# Designing a minibinder for Sinobaca 8-oxo-dGTP diphosphatase

Target, 8-oxo-dGTP diphosphatase from Sinobaca: MQRITNCVIHNNGKILMLQKPSRLWWVAPGGKMEPEESIQDSAVRETKEETNILVKNPNIRGIYTMVIKDQGETISEWMLFSFEAFKWEGTAWEYSPEGLLEWIDKDSVSSLDMNPGDYHILQHTLFGKGVMYGTFYFTPENELISYELSGGELNESGNERG

Starting binder: QRVSEERRRRLREHFPDAWEIAERVRELEGPEKREETVRILVENPDDERKYAFFRRFLERVERSLQ

This is the structural model for those sequences.
Amino acid sequence: MQRITNCVIHNNGKILMLQKPSRLWWVAPGGKMEPEESIQDSAVRETKEETNILVKNPNIRGIYTMVIKDQGETISEWMLFSFEAFKWEGTAWEYSPEGLLEWIDKDSVSSLDMNPGDYHILQHTLFGKGVMYGTFYFTPENELISYELSGGELNESGNERG
Amino acid sequence: QRVSEERRRRLREHFPDAWEIAERVRELEGPEKREETVRILVENPDDERKYAFFRRFLERVERSLQ
Repeated sequence: MQRITNCVIHNNGKILMLQKPSRLWWVAPGGKMEPEESIQDSAVRETKEETNILVKNPNIRGIYTMVIKDQGETISEWMLFSFEAFKWEGTAWEYSPEGLLEWIDKDSVSSLDMNPGDYHILQHTLFGKGVMYGTFYFTPENELISYELSGGELNESGNERG
Repeated sequence: QRVSEERRRRLREHFPDAWEIAERVRELEGPEKREETVRILVENPDDERKYAFFRRFLERVERSLQ
């Protein structure tokens, strides 16, 4: 199963986001975990590679299973380990090979275009408590079908199950 | 290669704004990045937001070289 890590990097009420060109969607910096890497080491390496920021002791905020469903069949499945960091070194680039980097006011994040599952993940990371666990179900076109979340203060599910 | 040169010429003739952006990307970021940029722009050639994105991207790349 593929494992992905990302990290929300905080700077005085702003977070570092990457806008990618294909859909003009915003994402937290991250990428694929490498062999023999811990999830925390993966988050540190990916953020340094994408942004030039060396995060210090990032904290895990959510553990998610992502599922692509096509006509009731699971066709793809991966995990996302989502971190955040308040301590870091370096100066973020203004761009990376993958797109444009911006410091976004955390209260403005809900107005950004992003993968629909990421709204829930970022809402928890920015304004929730503890570690959230969940499963997100998408169509092959990346439309959110349903999700089940537990942990943190938000033990809820937004059920759009088909 | 000859097929690649014909594709480049047709891009310039039919999508001149995309060609211009792609050539700037090639010069600054290399040929692989150029090909990715061409793919994105020609898939939806009337989407001005993608052109604006790449123009902003190029401005930041150029600024970083000063």

All structures and outcomes here are computed predictions, untested by experiment.

## K50W

Problem: Would you estimate that K50W strengthens, weakens or preserves binding?

Solution: It greatly weakens it, by this estimate. The binder's Lys50, in helix 4, hydrogen-bonds to the backbone of target Ser22 and rests against Leu24. With tryptophan, no reliable pose emerges to explain the loss. The starting design remains the parent, the best so far.

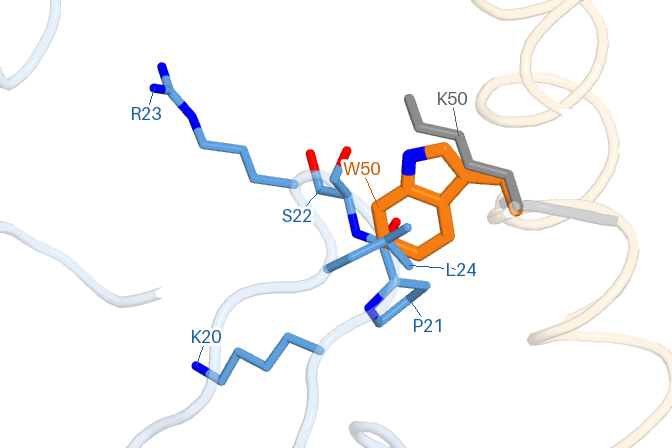
K50W overlaid on the parent's pose near target Ser22 and Leu24, with the old side chain gray, the new one orange and target residues blue. Here and below, any dashes link polar atoms that lie close in one sampled model; a bond that most other predictions lack is treated as absent in the text.

## E29M

Problem: Claim: the E29M variant is predicted to bind better than the parent. Agree or disagree?

Solution: Agree. Neither glutamate nor methionine at this helix 2 position touches the target steadily, so the effect may be indirect. Elsewhere, binder Arg56 gains a salt bridge to target Glu102, and binder Phe57 now meets Gly99. This variant becomes the parent.

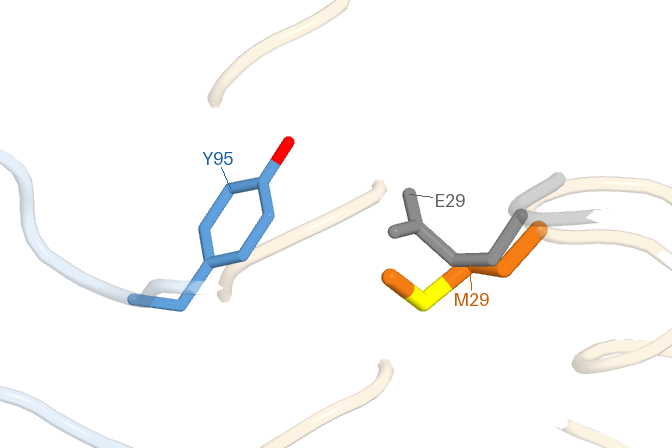
E29M, shown with target Tyr95.

## K33A

Problem: Classify predicted binding after K33A as increased, decreased or unchanged.

Solution: Decreased. Binder Lys33 reaches from helix 3 to hydrogen-bond with the backbone of target Pro97. Alanine is short, has no side-chain donor and makes no lasting contact, which probably explains the loss. Lys33 stays.

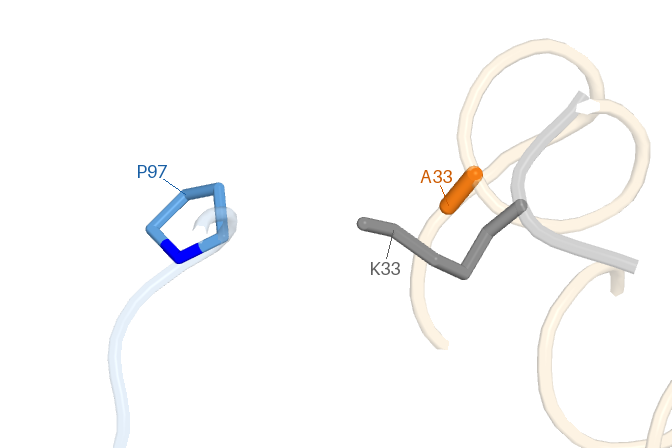
K33A beside target Pro97.

## F57Y

Problem: Does F57Y do anything to predicted binding?

Solution: Not really. In helix 4, both rings lie against target Tyr95, Gly99 and Leu100. Tyrosine adds a hydrogen bond to the target's Ser96 backbone, and binder Ser64 gains contact with Tyr95. However, binder Arg49 and Arg56 lose their salt bridges to Asp113 and Glu102, perhaps cancelling the gains. Phe57 stays.

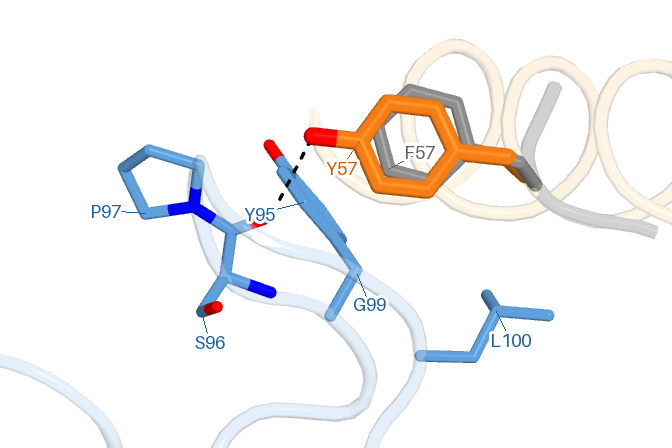
F57Y among target Tyr95, Ser96, Gly99 and Leu100.

## K50D

Problem: What is your best estimate: does K50D strengthen, weaken or preserve binding?

Solution: It sharply weakens it, by this estimate, leaving no dependable pose. Aspartate is short and negative, so it probably replaces neither the binder lysine's hydrogen bond to target Ser22 nor its nonpolar contact with Leu24. The parent is kept.

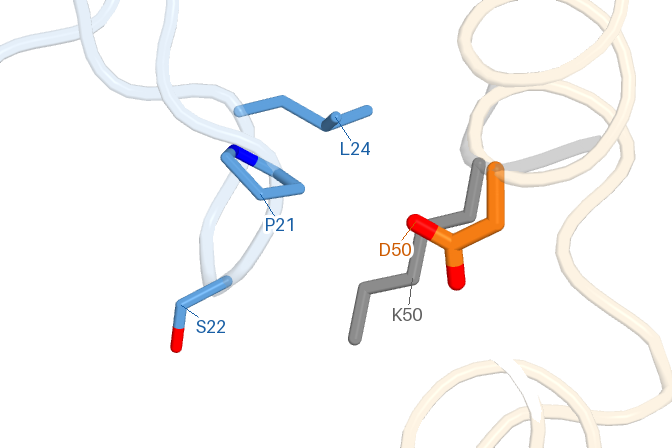
K50D near target Pro21, Ser22 and Leu24.

## F53S

Problem: Claim: F53S improves predicted binding. Agree or disagree?

Solution: Disagree; the prediction is far worse. Binder Phe53, in helix 4, sits among target Gln19, Lys20, Pro21, Leu24, Gly99 and Leu100. The variant has no trustworthy pose, likely because small, polar serine leaves this central, largely nonpolar site unfilled. Phe53 stays.

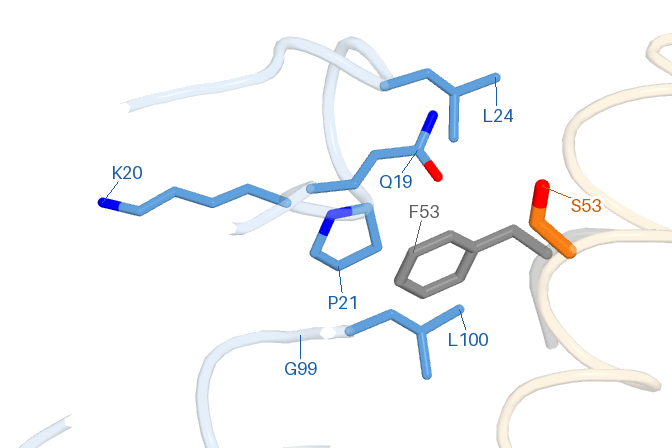
F53S overlaid on the parent's pose, with target Pro21, Leu24 and Leu100.

## E36K and R60F

Problem: With E36K and R60F together, is predicted binding increased, decreased or unchanged?

Solution: Greatly decreased. In helix 3, binder Glu36 only grazes target Pro21, whereas lysine forms a salt bridge with Glu98. In helix 4, binder Arg60 hydrogen-bonds to the backbones of target Glu94 and Leu101 and pairs with Glu102. Phenylalanine lies against Glu94, Tyr95 and Leu100 but makes none of those bonds. Binder Arg49 also loses its bridge to Asp113. R60F is the likelier cause, though the pair cannot establish that. Neither mutation is kept.

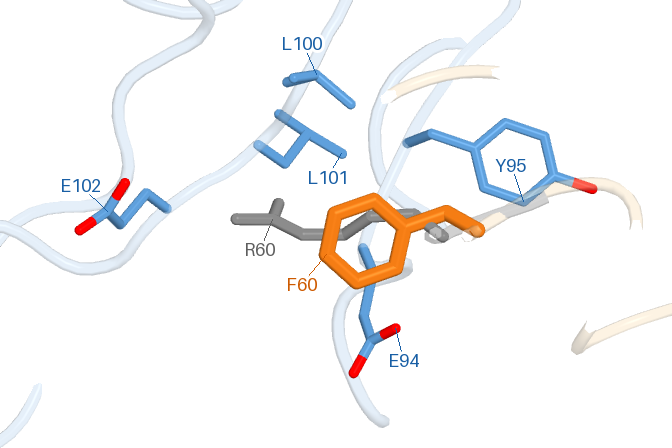
R60F with target Glu94, Leu100, Leu101 and Glu102.

## R49L and F57W

Problem: Do R49L and F57W together affect predicted binding at all?

Solution: Yes, they weaken it severely. In helix 4, replacing binder Arg49 with leucine removes the salt bridge to target Asp113 and most contact with Leu24. Binder Trp57 hydrogen-bonds to the target's Ser96 and Gly99 backbones and touches Pro97, but gives up Tyr95. Binder Lys50 also loses its bond to Ser22. Either mutation could be responsible, and both are dropped.

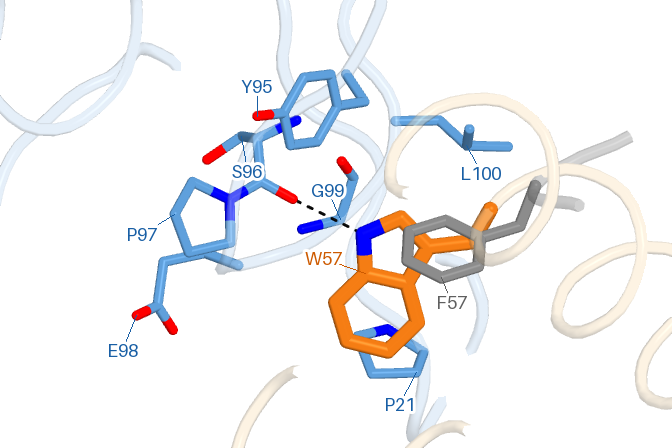
F57W beside target Tyr95, Ser96, Pro97 and Gly99.

## F54H and R56I

Problem: Would you expect F54H with R56I to strengthen, weaken or preserve binding?

Solution: The pair roughly preserves it, by this estimate. In helix 4, binder Phe54 rests on target Pro21, which histidine only brushes. Binder Ile56 retains contact with target Leu100 but loses arginine's hydrogen bond to Gln19 and salt bridge to Glu102, suggesting those bonds are dispensable. The parent is unchanged.

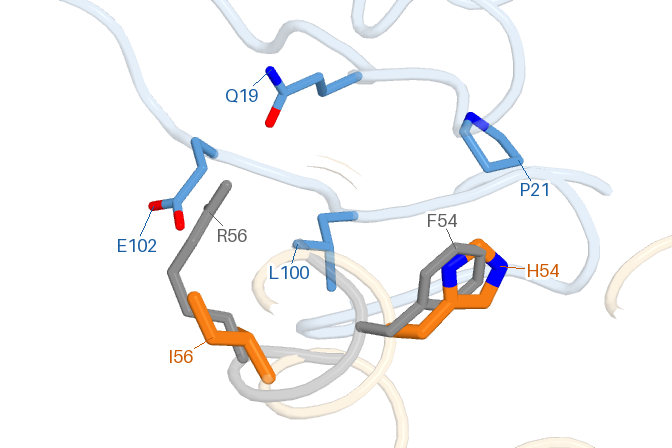
F54H and R56I with target Gln19, Pro21, Leu100 and Glu102.

## R60Y

Problem: Claim: the R60Y variant is a better predicted binder than the parent. Agree or disagree?

Solution: Disagree; it is predicted to be much worse. Tyrosine lies against target Glu94, Tyr95 and Leu100, and binder Ser64 gains contact with Tyr95, but arginine's backbone hydrogen bonds and Glu102 salt bridge disappear. As with phenylalanine, a neutral ring seems a poor substitute for a positive hydrogen-bond donor in this acidic patch. Arg60 stays.

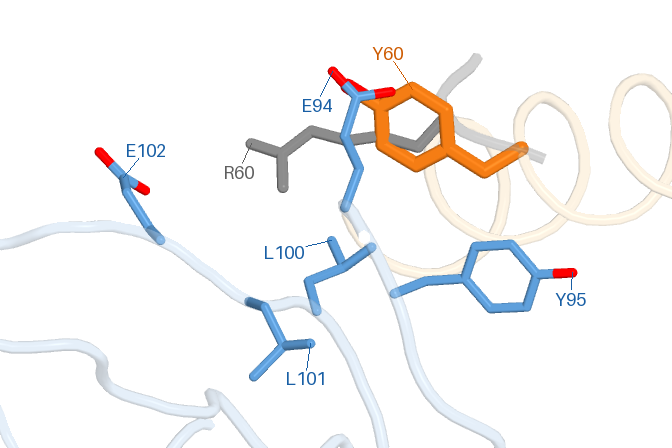
R60Y among target Glu94, Tyr95, Leu101 and Glu102.

## K50W with Met29 present

Problem: Classify the predicted effect of K50W on the current parent's binding: increased, decreased or unchanged?

Solution: Increased. Binder Trp50 keeps lysine's contacts with target Ser22 and Leu24, adds a hydrogen bond to the Pro21 backbone and lies against Arg23. Its broad ring plausibly covers this loop better, outweighing the salt bridges lost by binder Arg49 and Arg56. The earlier K50W variant lacked only E29M, so the outcome depends on background, although the contacts do not reveal why. This variant becomes the parent.

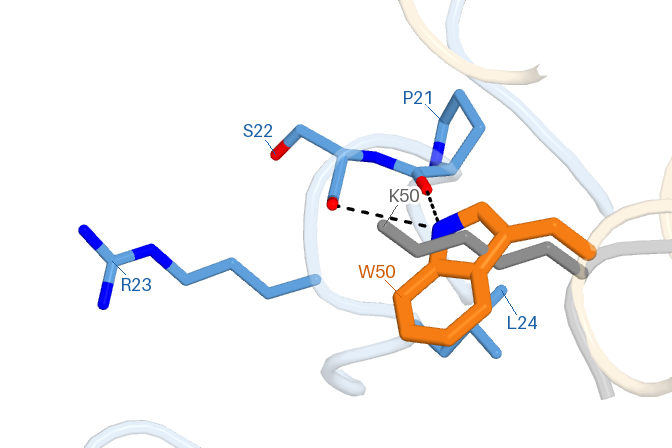
K50W against target Pro21, Ser22, Arg23 and Leu24.

## F54L

Problem: Does F54L make any difference to predicted binding?

Solution: Yes, it weakens it greatly, and no credible pose results. Binder Phe54 rests on target Pro21. Histidine was tolerated here in an earlier parent, alongside R56I, so a flat ring against proline may matter more than hydrophobicity alone. Phe54 stays.

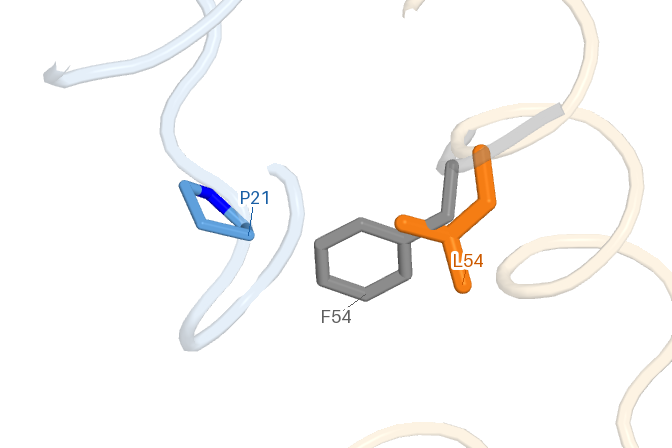
F54L next to target Pro21.

## F57L

Problem: By your estimate, does F57L strengthen, weaken or preserve binding?

Solution: It is predicted to roughly preserve it. Binder Leu57 loses phenylalanine's contact with target Gly99 but still meets Tyr95 and Leu100. Covering those two nonpolar side chains apparently needs no aromatic ring. With no clear gain, Phe57 stays.

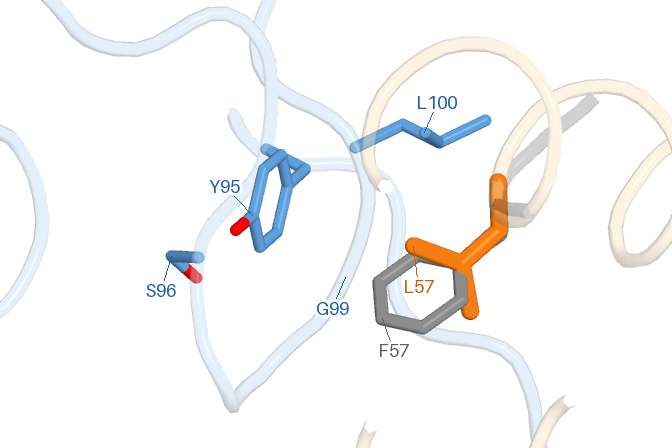
F57L with target Tyr95, Gly99 and Leu100.

## R34Y and R56T

Problem: Claim: R34Y with R56T improves predicted binding. Agree or disagree?

Solution: Agree. Binder position 34, in helix 3, has no steady target contact as arginine or tyrosine. Binder Thr56 touches target Leu100, as arginine does in this parent. The contacts do not explain the gain, and neither mutation can be credited alone. Both pass into the new parent.

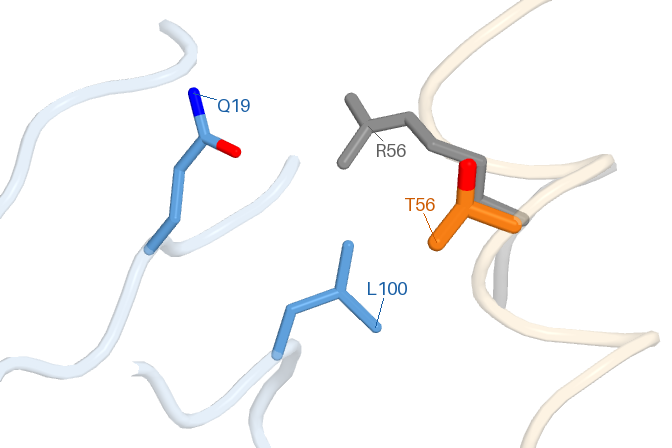
R56T near target Gln19 and Leu100.

## T56W

Problem: Is predicted binding increased, decreased or unchanged by T56W?

Solution: Greatly decreased, with no reliable pose. Binder Thr56 sits against target Leu100, where flexible arginine and compact isoleucine also fit. Tryptophan's large, rigid ring may crowd the site. Thr56 stays.

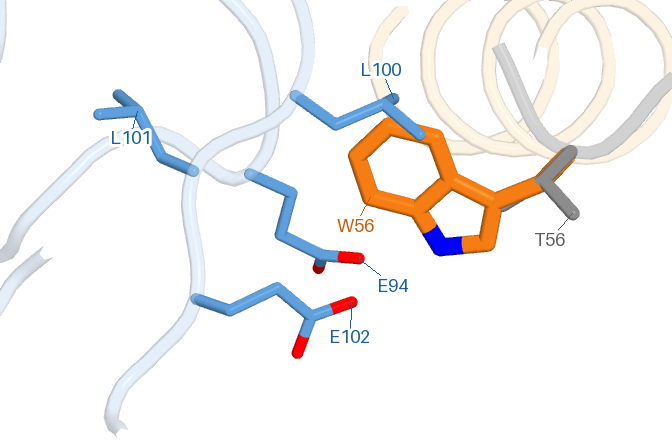
T56W overlaid on the parent's pose, with target Leu100, Leu101 and Glu102.

## R63N

Problem: Does R63N change predicted binding at all?

Solution: Yes, it weakens it sharply, and the pose becomes uncertain. Binder Arg63, near the end of helix 4, forms a salt bridge with target Glu94. Shorter, uncharged asparagine cannot make that pairing, which probably helps anchor the helix. Arg63 stays.

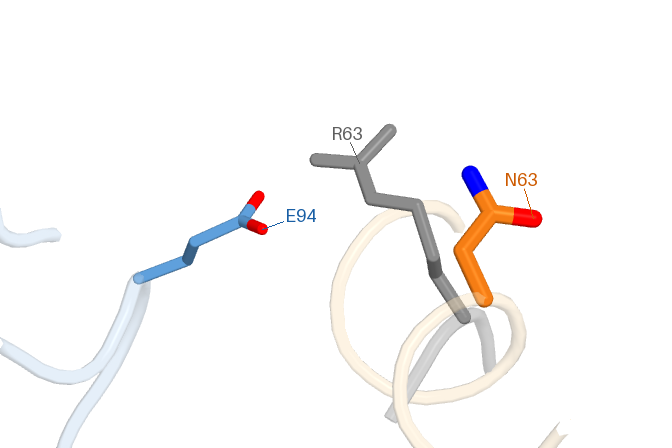
R63N near target Glu94.

## The best design

The best design carries E29M, R34Y, K50W and R56T. It is predicted to bind far better than the start, with a confidently modelled interface.

Its sequence: QRVSEERRRRLREHFPDAWEIAERVRELMGPEKYEETVRILVENPDDERWYAFFRTFLERVERSLQ

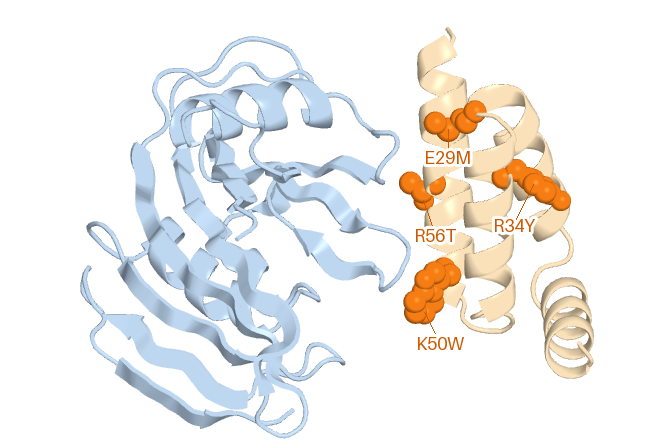
The final complex, with the target pale blue, the binder pale orange and side chains that differ from the start as orange spheres.

## What this target wants

The predictions favor a binder whose helix 4 spans target residues 19–24 and 94–102. Binder Phe53 supplies a large nonpolar ring at the center, while Phe54 lays a ring on target Pro21. Binder Trp50 covers the target's Pro21–Leu24 stretch, but is favored only with Met29 present. Binder position 57 accepts phenylalanine, tyrosine or leucine against target Tyr95 and Leu100, and position 56 needs only modest contact with Leu100.

Around this core, the predictions favor long, positive side chains on the binder: Arg60 for target Glu102 and the nearby backbone, Arg63 for Glu94, and Lys33 for the Pro97 backbone. They disfavor shortening Lys33 or Arg63, and placing aspartate at binder position 50, serine at 53, leucine at 54, tryptophan at 56 or an aromatic ring at 60.